# Side-chain swaps in a minibinder against a Rhodobacterales HTH domain

Target, an HTH cro/C1-type domain-containing protein from Rhodobacterales: MITGNQIRIARFALRWSVTELSEKSGVSVRTLKRIEATDSVPSASASTVQEIKKCLETSGIEFIGTPDDRPGIRIGEPKIPRA

Starting 74-residue minibinder: SGAGFFANAKFLPVPDDNGTYTNIPISEVLRSSEKRRRAREFLKTMLEIDSADPDSTLSPEDIEAIEEFIKELQ

This is the structural model for those sequences.
Amino acid sequence: MITGNQIRIARFALRWSVTELSEKSGVSVRTLKRIEATDSVPSASASTVQEIKKCLETSGIEFIGTPDDRPGIRIGEPKIPRA
Amino acid sequence: SGAGFFANAKFLPVPDDNGTYTNIPISEVLRSSEKRRRAREFLKTMLEIDSADPDSTLSPEDIEAIEEFIKELQ
């Protein structure tokens, strides 16, 4: 399970706007803002969080740690080149 | 609804040479010039991306807090 903070850090590390994450994940901007505002596990549905997670992973993000043990991210080479 | 997130932060994301971002306690960040520099650079990146974002996610309170962290981390 990942935290909203991990999602926010990942998005900024990719240098994406929230609009870009919305377009790529299929999740609305309003929902993304709510999720990213959470320092812990988001209250959003598991499927919504998984859509965001998959989108970020496809773009080269690896989620590391757990919500309770050094949650973080690593940015590597994206599977689809960034613009 | 992101109001106060960075204003209440006890940890800062700090990138390393391998592209890994982990949340480091602010007290630990302050004790290392390299962690201060890396945290500062990422915080500046956040402000840059957010200022160009039509759907800005950082509240005025978060922006103020980030700006204060950047000064503190010098």

The site centred on a target helix carrying hydrophobic Ile9, Phe12 and Ala13 beside Arg8 and Arg11. Binder helix 2 covered that patch, binder strand 2 paired with the target strand at Ile73–Ile75, and the binder loop at 53–58 reached target Val18, Thr19 and Lys33. Every structure and binding effect described here was computed, not measured.

## 1. Positions 5, 6, 21 and 42

The first mutant was p.Phe5Leu/p.Phe6Met/p.Tyr21Trp/p.Phe42Leu. Phe5 had rested on target Asn5 and Asp39, and Phe6 had grazed target Arg8. Tyr21 had contacted target Ile9, Ala13, Ile73 and Ile75, and Phe42 target Ile9, Phe12 and Ala13.

This was likely a large setback. No reliable pose emerged, so there were no contacts to interpret. Reshaping two central hydrophobic residues together may have spoiled the fit.

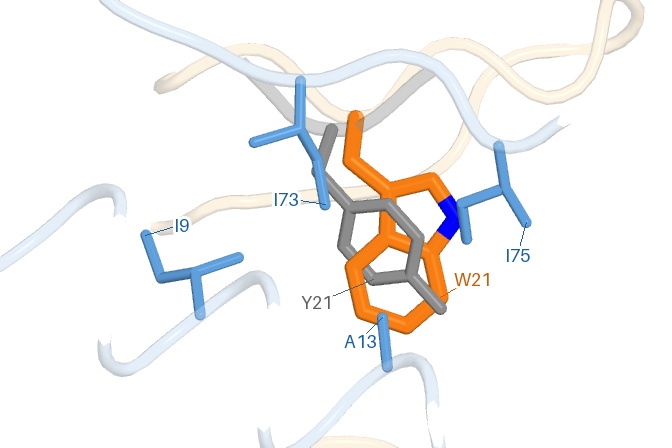
Binder p.Tyr21Trp near target Ile9, Ala13, Ile73 and Ile75, with the old side chain gray, the new one orange and target residues blue. The close-ups each come from a single predicted structure, whose polar contacts are dashed; only those that persist from model to model count as bonds in the text.

## 2. Positions 1, 6, 20 and 22

In p.Ser1Phe/p.Phe6Glu/p.Thr20Tyr/p.Thr22Val, only Thr20 had been well engaged, against target Arg74. Phe6 and Thr22 had brushed target Arg8 and Ile64 respectively, and Ser1 had no stable partner.

The predicted annotation was strongly affinity-reducing. Tyr20 stayed on target Arg74, Phe1 and Val22 made glancing contacts, and Glu6 made none that lasted. Binder Tyr21 lost target Ile9, which perhaps outweighed a new hydrogen bond from Thr57 to target Glu36.

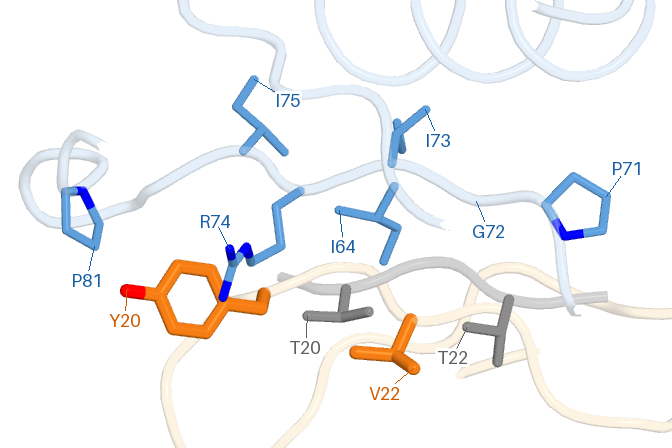
Binder p.Thr20Tyr/p.Thr22Val near target Ile64, Ile73 and Arg74.

## 3. Positions 5, 20 and 49

Next came p.Phe5Leu/p.Thr20Val/p.Ile49Val. Phe5 had lain against target Asn5 and Asp39, Thr20 against target Arg74, and Ile49 against target Phe12 and Arg15.

The binding outlook was likely very positive, and this became the current lead. Leu5 moved to target Arg8 and Ala37, both valines kept their predecessors' partners, and Thr45 gained a hydrogen bond to target Arg15. Compact aliphatic groups may have sat better against the arginines' hydrocarbon stems, though no swap was tested alone.

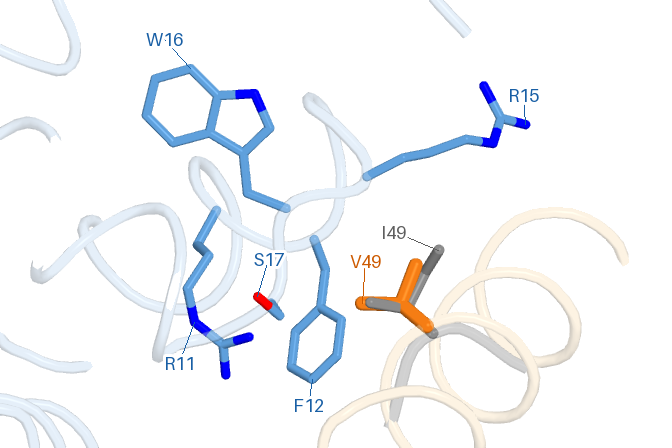
Binder p.Ile49Val beside target Phe12 and Arg15.

## 4. Position 21

The single swap p.Tyr21Ile replaced a ring that had touched target Ile9, Ala13, Ile73 and Ile75.

It was likely a wash and was not kept. Ile21 gave up target Ala13 but held the three isoleucines and the backbone hydrogen bond to target Ile73. A branched hydrophobe apparently served as well as the ring.

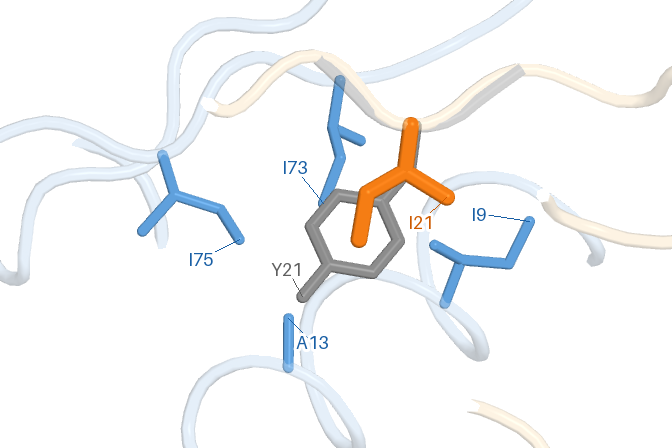
Binder p.Tyr21Ile among target Ile9, Ala13, Ile73 and Ile75.

## 5. Position 23

In the current lead, Asn23 hydrogen-bonded to target Asn5. This mutant carried p.Asn23Ile.

The swap was predicted to be strongly affinity-reducing. Ile23 settled against target Ile9 and Pro71, but its side chain could not hydrogen-bond. The amide was probably worth more than the added packing.

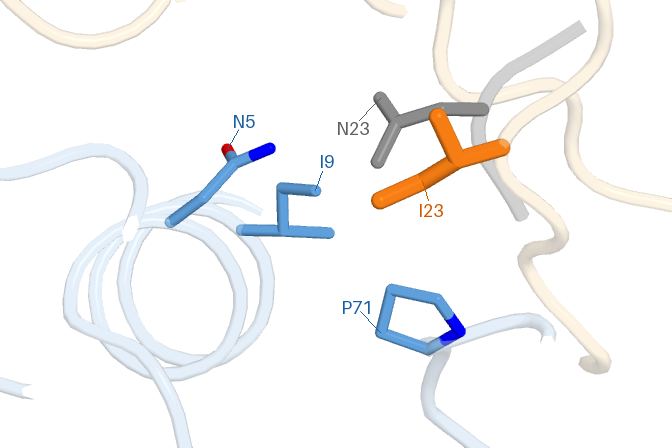
Binder p.Asn23Ile near target Asn5, Ile9 and Pro71.

## 6. Positions 1, 2, 5 and 21

Before p.Ser1Ala/p.Gly2Ser/p.Leu5Ile/p.Tyr21His, the first two residues had skimmed target Ala37. Leu5 had contacted target Arg8 and Ala37, and Tyr21 target Ala13 and the isoleucine cluster.

The outlook for binding was likely very negative. Ala1 and Ser2 had no lasting contacts, Ile5 kept both partners, and His21 touched the same residues as Ile21 had. Contacts alone did not explain the drop, although polar histidine may have been costly to bury.

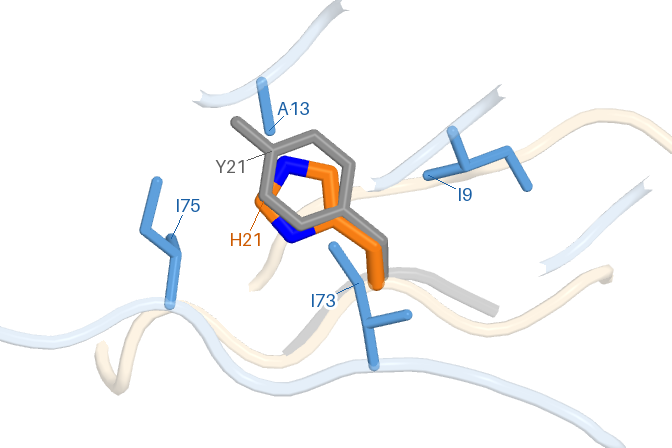
Binder p.Tyr21His among target Ile9, Ala13, Ile73 and Ile75.

## 7. Position 57

Thr57 had hydrogen-bonded to target Arg11 and leaned on target Val18 and Lys33. The swap p.Thr57Val exchanged its hydroxyl for a methyl.

This was likely an improvement, and it became the current lead. Val57 retained only target Lys33, and binder Ser56 lost its backbone hydrogen bond to that lysine. These losses did not explain the gain; possibly a nonpolar group was cheaper to shield from water here.

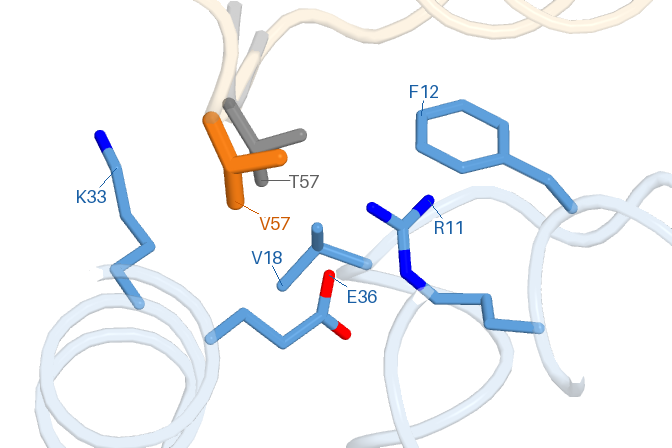
Binder p.Thr57Val near target Arg11, Val18 and Lys33.

## 8. Position 52

The swap p.Ala52Lys changed a helix 2 residue with no regular target contact.

Its predicted annotation was affinity-neutral, and it was not adopted. Lys52 found no partner either, so it presumably faced solvent.

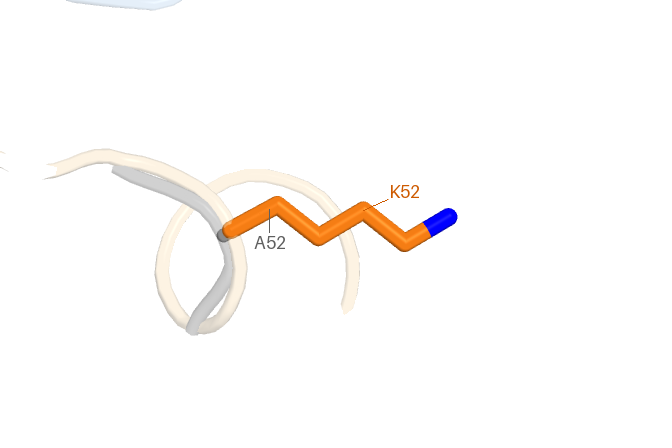
Binder p.Ala52Lys, with no target residue close enough to draw.

## 9. Positions 23, 48 and 55

With p.Asn23Asp/p.Glu48Asn/p.Asp55Glu, three polar contacts were in play: Asn23's hydrogen bond to target Asn5, Glu48's salt bridge to target Arg15, and Asp55's hydrogen bond to target Thr19.

The predicted binding outlook was strongly negative, and the pose changed. Asp23 now paired with target Arg11 and Glu55 with target Arg74, while Asn48 was unengaged. The new salt bridges apparently could not compensate for the original arrangement.

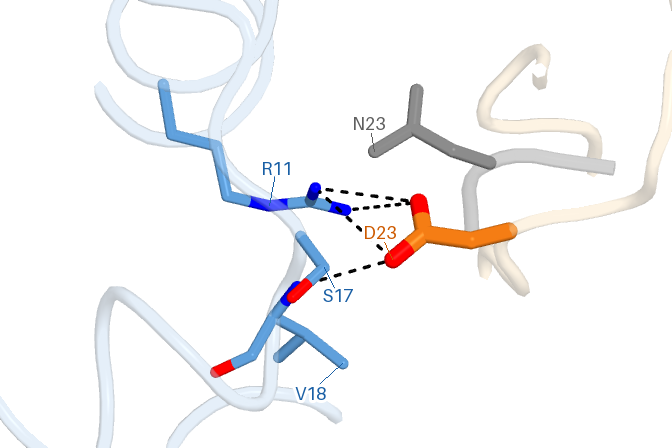
Binder p.Asn23Asp near target Arg11, Ser17 and Val18, with the old binder overlaid on the new pose.

## 10. Positions 22, 53 and 57

This mutant was p.Thr22Lys/p.Asp53Ser/p.Val57Gly. Asp53 had formed a salt bridge with target Arg11 and a hydrogen bond to the target Val18 backbone. Val57 had touched target Lys33, while Thr22 had no consistent partner.

It was likely a setback. Lys22 stayed free, and Ser53 and Gly57 hardly reached the target. Binder Asp55 and Ser56 found new polar contacts, but Phe42 lost target Ala13 and Asp50 lost target Phe12. Removing the salt bridge and adding flexibility may have loosened the loop.

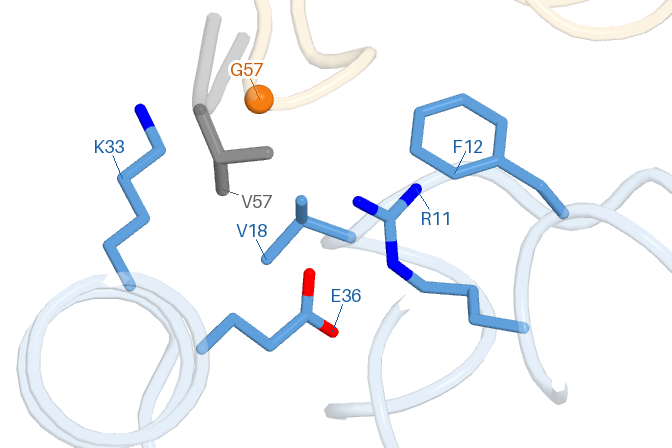
Binder p.Val57Gly near target Arg11, Val18 and Lys33.

## 11. Position 73

The swap p.Leu73Phe lay in binder helix 3, where the leucine had not engaged the target.

It was predicted to be affinity-neutral and was left behind. Phe73 also stayed off the interface, and a new contact between Val57 and target Phe12 made no evident difference.

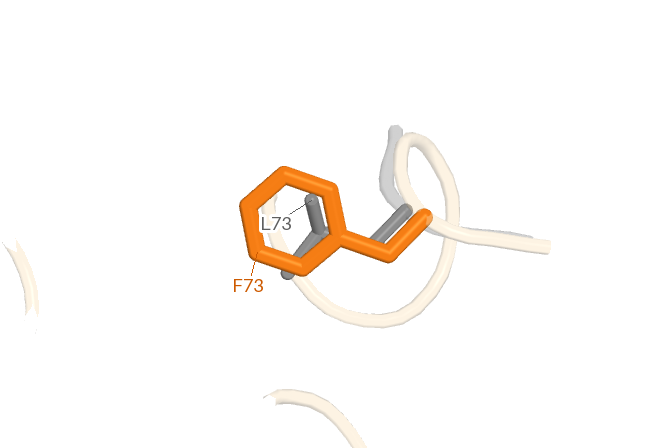
Binder p.Leu73Phe, with no target residue within drawing range.

## 12. Positions 18, 20, 42 and 55

Before p.Asn18Asp/p.Val20Phe/p.Phe42Leu/p.Asp55Ser, Asn18 had grazed the target strand and Val20 had contacted target Arg74. Phe42 had covered target Ile9, Phe12 and Ala13, and Asp55 had met target Val18, Thr19 and Val29.

The binding outlook was likely very negative. Asp18 remained peripheral and Phe20 added target Ile64, but Leu42 lost steady contact and Ser55 made only a backbone hydrogen bond to target Lys33. Binder Asp53's salt bridge and Leu58's contact with target Phe12 also vanished. Leucine at 42 may have been too small, though it was never tested alone.

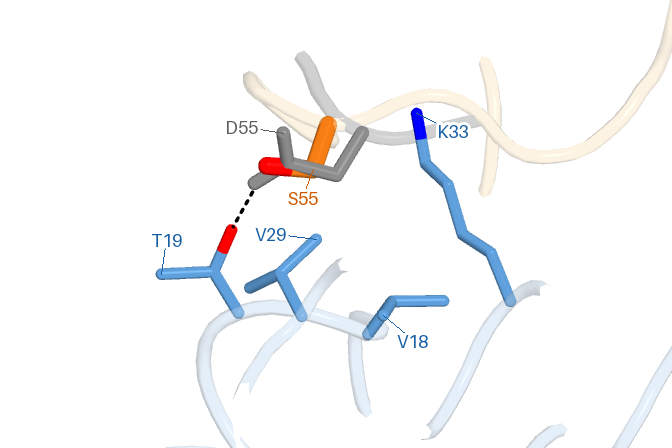
Binder p.Asp55Ser near target Val18, Thr19, Val29 and Lys33.

## 13. Positions 13, 21, 55 and 57

In p.Pro13Val/p.Tyr21Arg/p.Asp55Asn/p.Val57Ile, the outgoing Pro13 had touched target Ile9, and Tyr21 target Ala13 and the isoleucine cluster. Asp55 had hydrogen-bonded to target Thr19, and Val57 had met target Lys33.

This was likely a major setback. Most contacts survived and Ile57 added target Arg8 and Glu36, although Asp50 lost target Phe12. Arg21 placed a charge among the isoleucines, a plausible but unisolated cause.

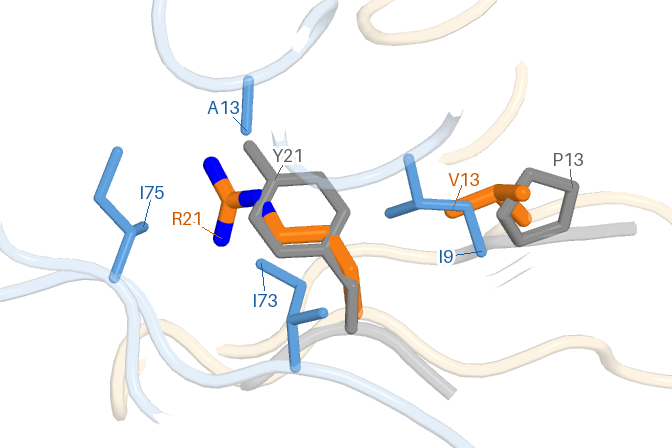
Binder p.Pro13Val/p.Tyr21Arg near target Ile9, Ala13, Ile73 and Ile75.

## 14. Positions 6, 11, 21 and 45

The next mutant was p.Phe6Tyr/p.Phe11Ala/p.Tyr21Ile/p.Thr45Ile. Neither phenylalanine had a steady partner, Tyr21 had occupied the hydrophobic cluster, and Thr45 had hydrogen-bonded to target Arg15.

The predicted annotation was affinity-enhancing, making this the current lead. Tyr6 lay against target Arg8 and hydrogen-bonded to it, while Ala11 stayed clear. Ile21 held the three isoleucines, Ile45 kept its packing against target Arg15, and Val20 gained target Ile64. Since p.Tyr21Ile alone had looked neutral, the other swaps probably contributed, perhaps through Tyr6's hydroxyl.

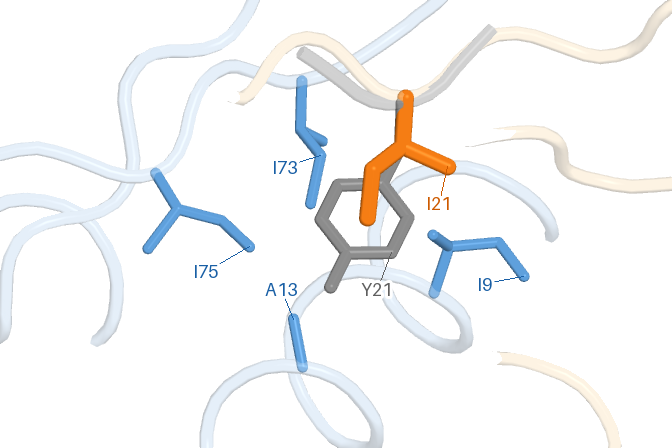
Binder p.Tyr21Ile beside target Ile9, Ala13, Ile73 and Ile75.

## 15. Positions 20, 54 and 57

Before p.Val20Pro/p.Pro54Phe/p.Val57Ile, Val20 had contacted target Ile64 and Arg74, Pro54 had brushed target Thr19, and Val57 had rested on target Lys33 and Glu36.

The binding outlook was likely negative. Ile57 added target Phe12 and Ala37, but Phe54 found no partner and Pro20 made only faint contacts. Binder Gly19's backbone hydrogen bond and Ile21's packing, both with target Ile75, disappeared, suggesting that proline distorted the paired strand.

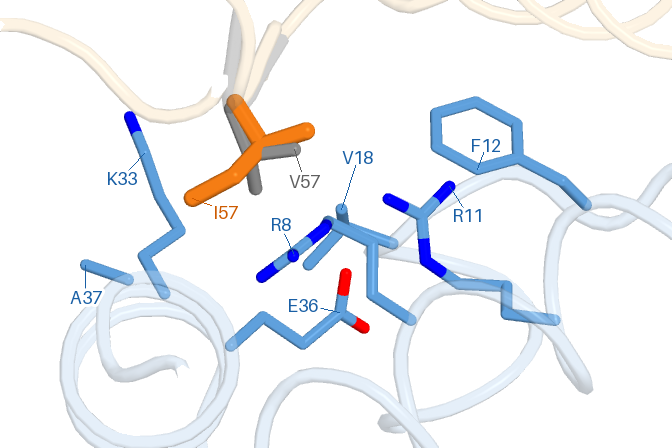
Binder p.Val57Ile near target Phe12, Lys33, Glu36 and Ala37.

## 16. Positions 6, 18, 45 and 50

For p.Tyr6Phe/p.Asn18Ile/p.Ile45Leu/p.Asp50Glu, the previous partners had been target Arg8 for Tyr6, target Arg74 (faintly) for Asn18, target Arg15 for Ile45, and target Phe12 for Asp50.

The set was likely a large setback. Leu45 and Glu50 kept their partners, and Glu50 added a salt bridge to target Arg11. However, Phe6 and Ile18 disengaged, Leu5 lost target Ala37 and Thr38, and Phe42 lost target Ala13. Without Tyr6's hydroxyl, the N-terminal loop may have slipped.

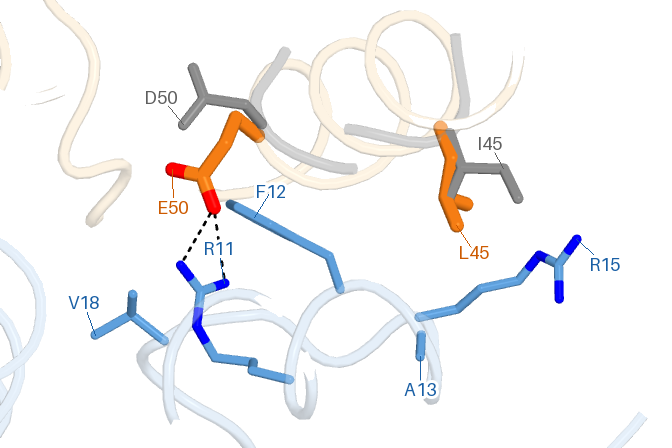
Binder p.Ile45Leu/p.Asp50Glu near target Arg11, Phe12 and Arg15.

## 17. Position 58

The swap p.Leu58Glu replaced a leucine that had lain against target Phe12.

It was predicted to be strongly affinity-reducing. Glu58 left that ring and only grazed target Lys33. Binder Tyr6 lost target Arg8, although Asp53 and Asp55 gained hydrogen bonds. A carboxylate was probably a poor substitute for hydrophobic cover on the ring.

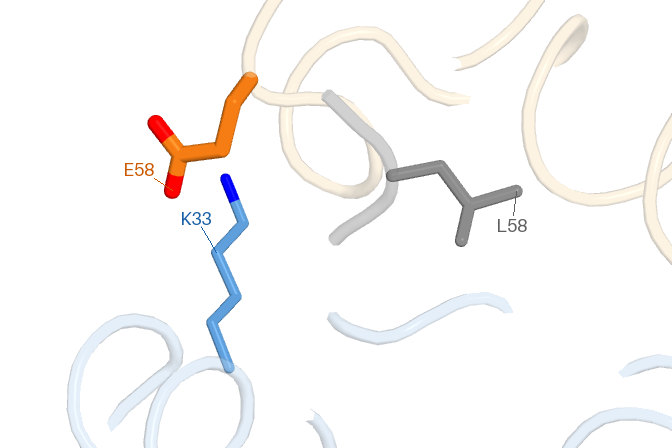
Binder p.Leu58Glu near target Lys33, with the old binder overlaid on the new pose.

## What this target wants

The best design was mutant 14, which also carried the swaps from mutants 3 and 7: SGAGLYANAKALPVPDDNGVITNIPISEVLRSSEKRRRAREFLKIMLEVDSADPDSVLSPEDIEAIEEFIKELQ

It was predicted to bind far better than the start, with a confidently modelled interface.

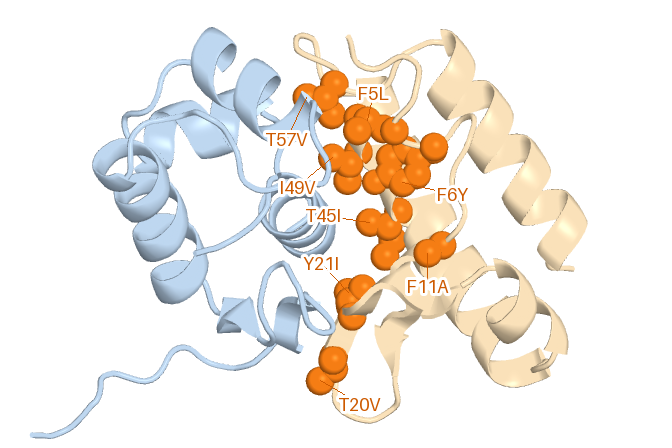
The whole final complex, target pale blue and binder pale orange, with side chains differing from the start as orange spheres.

The predictions favored hydrophobic cover over target Ile9 and Phe12, supplied by binder Pro13, Phe42, Met46, Val49 and Leu58. They also favored an intact strand pairing through binder positions 19–21, with valine at 20 and isoleucine or tyrosine at 21. Around the edge, the preferred designs placed binder Leu5, Ile45 and Val57 against target Arg8, Arg15 and Lys33, respectively.

The favored polar contacts were specific: binder Tyr6 to target Arg8, Asn23 to target Asn5, Asp53 to target Arg11, and Asp55 to target Thr19. Binder positions 52 and 73 tolerated the swaps tried.

The clearest things to avoid, from single-swap predictions, were isoleucine at binder position 23 and glutamate at 58. Combined mutants also cautioned, less firmly, against proline at 20, histidine, arginine or tryptophan at 21, and leucine at 42. Extra salt bridges did not rescue designs that had lost their original packing or pose.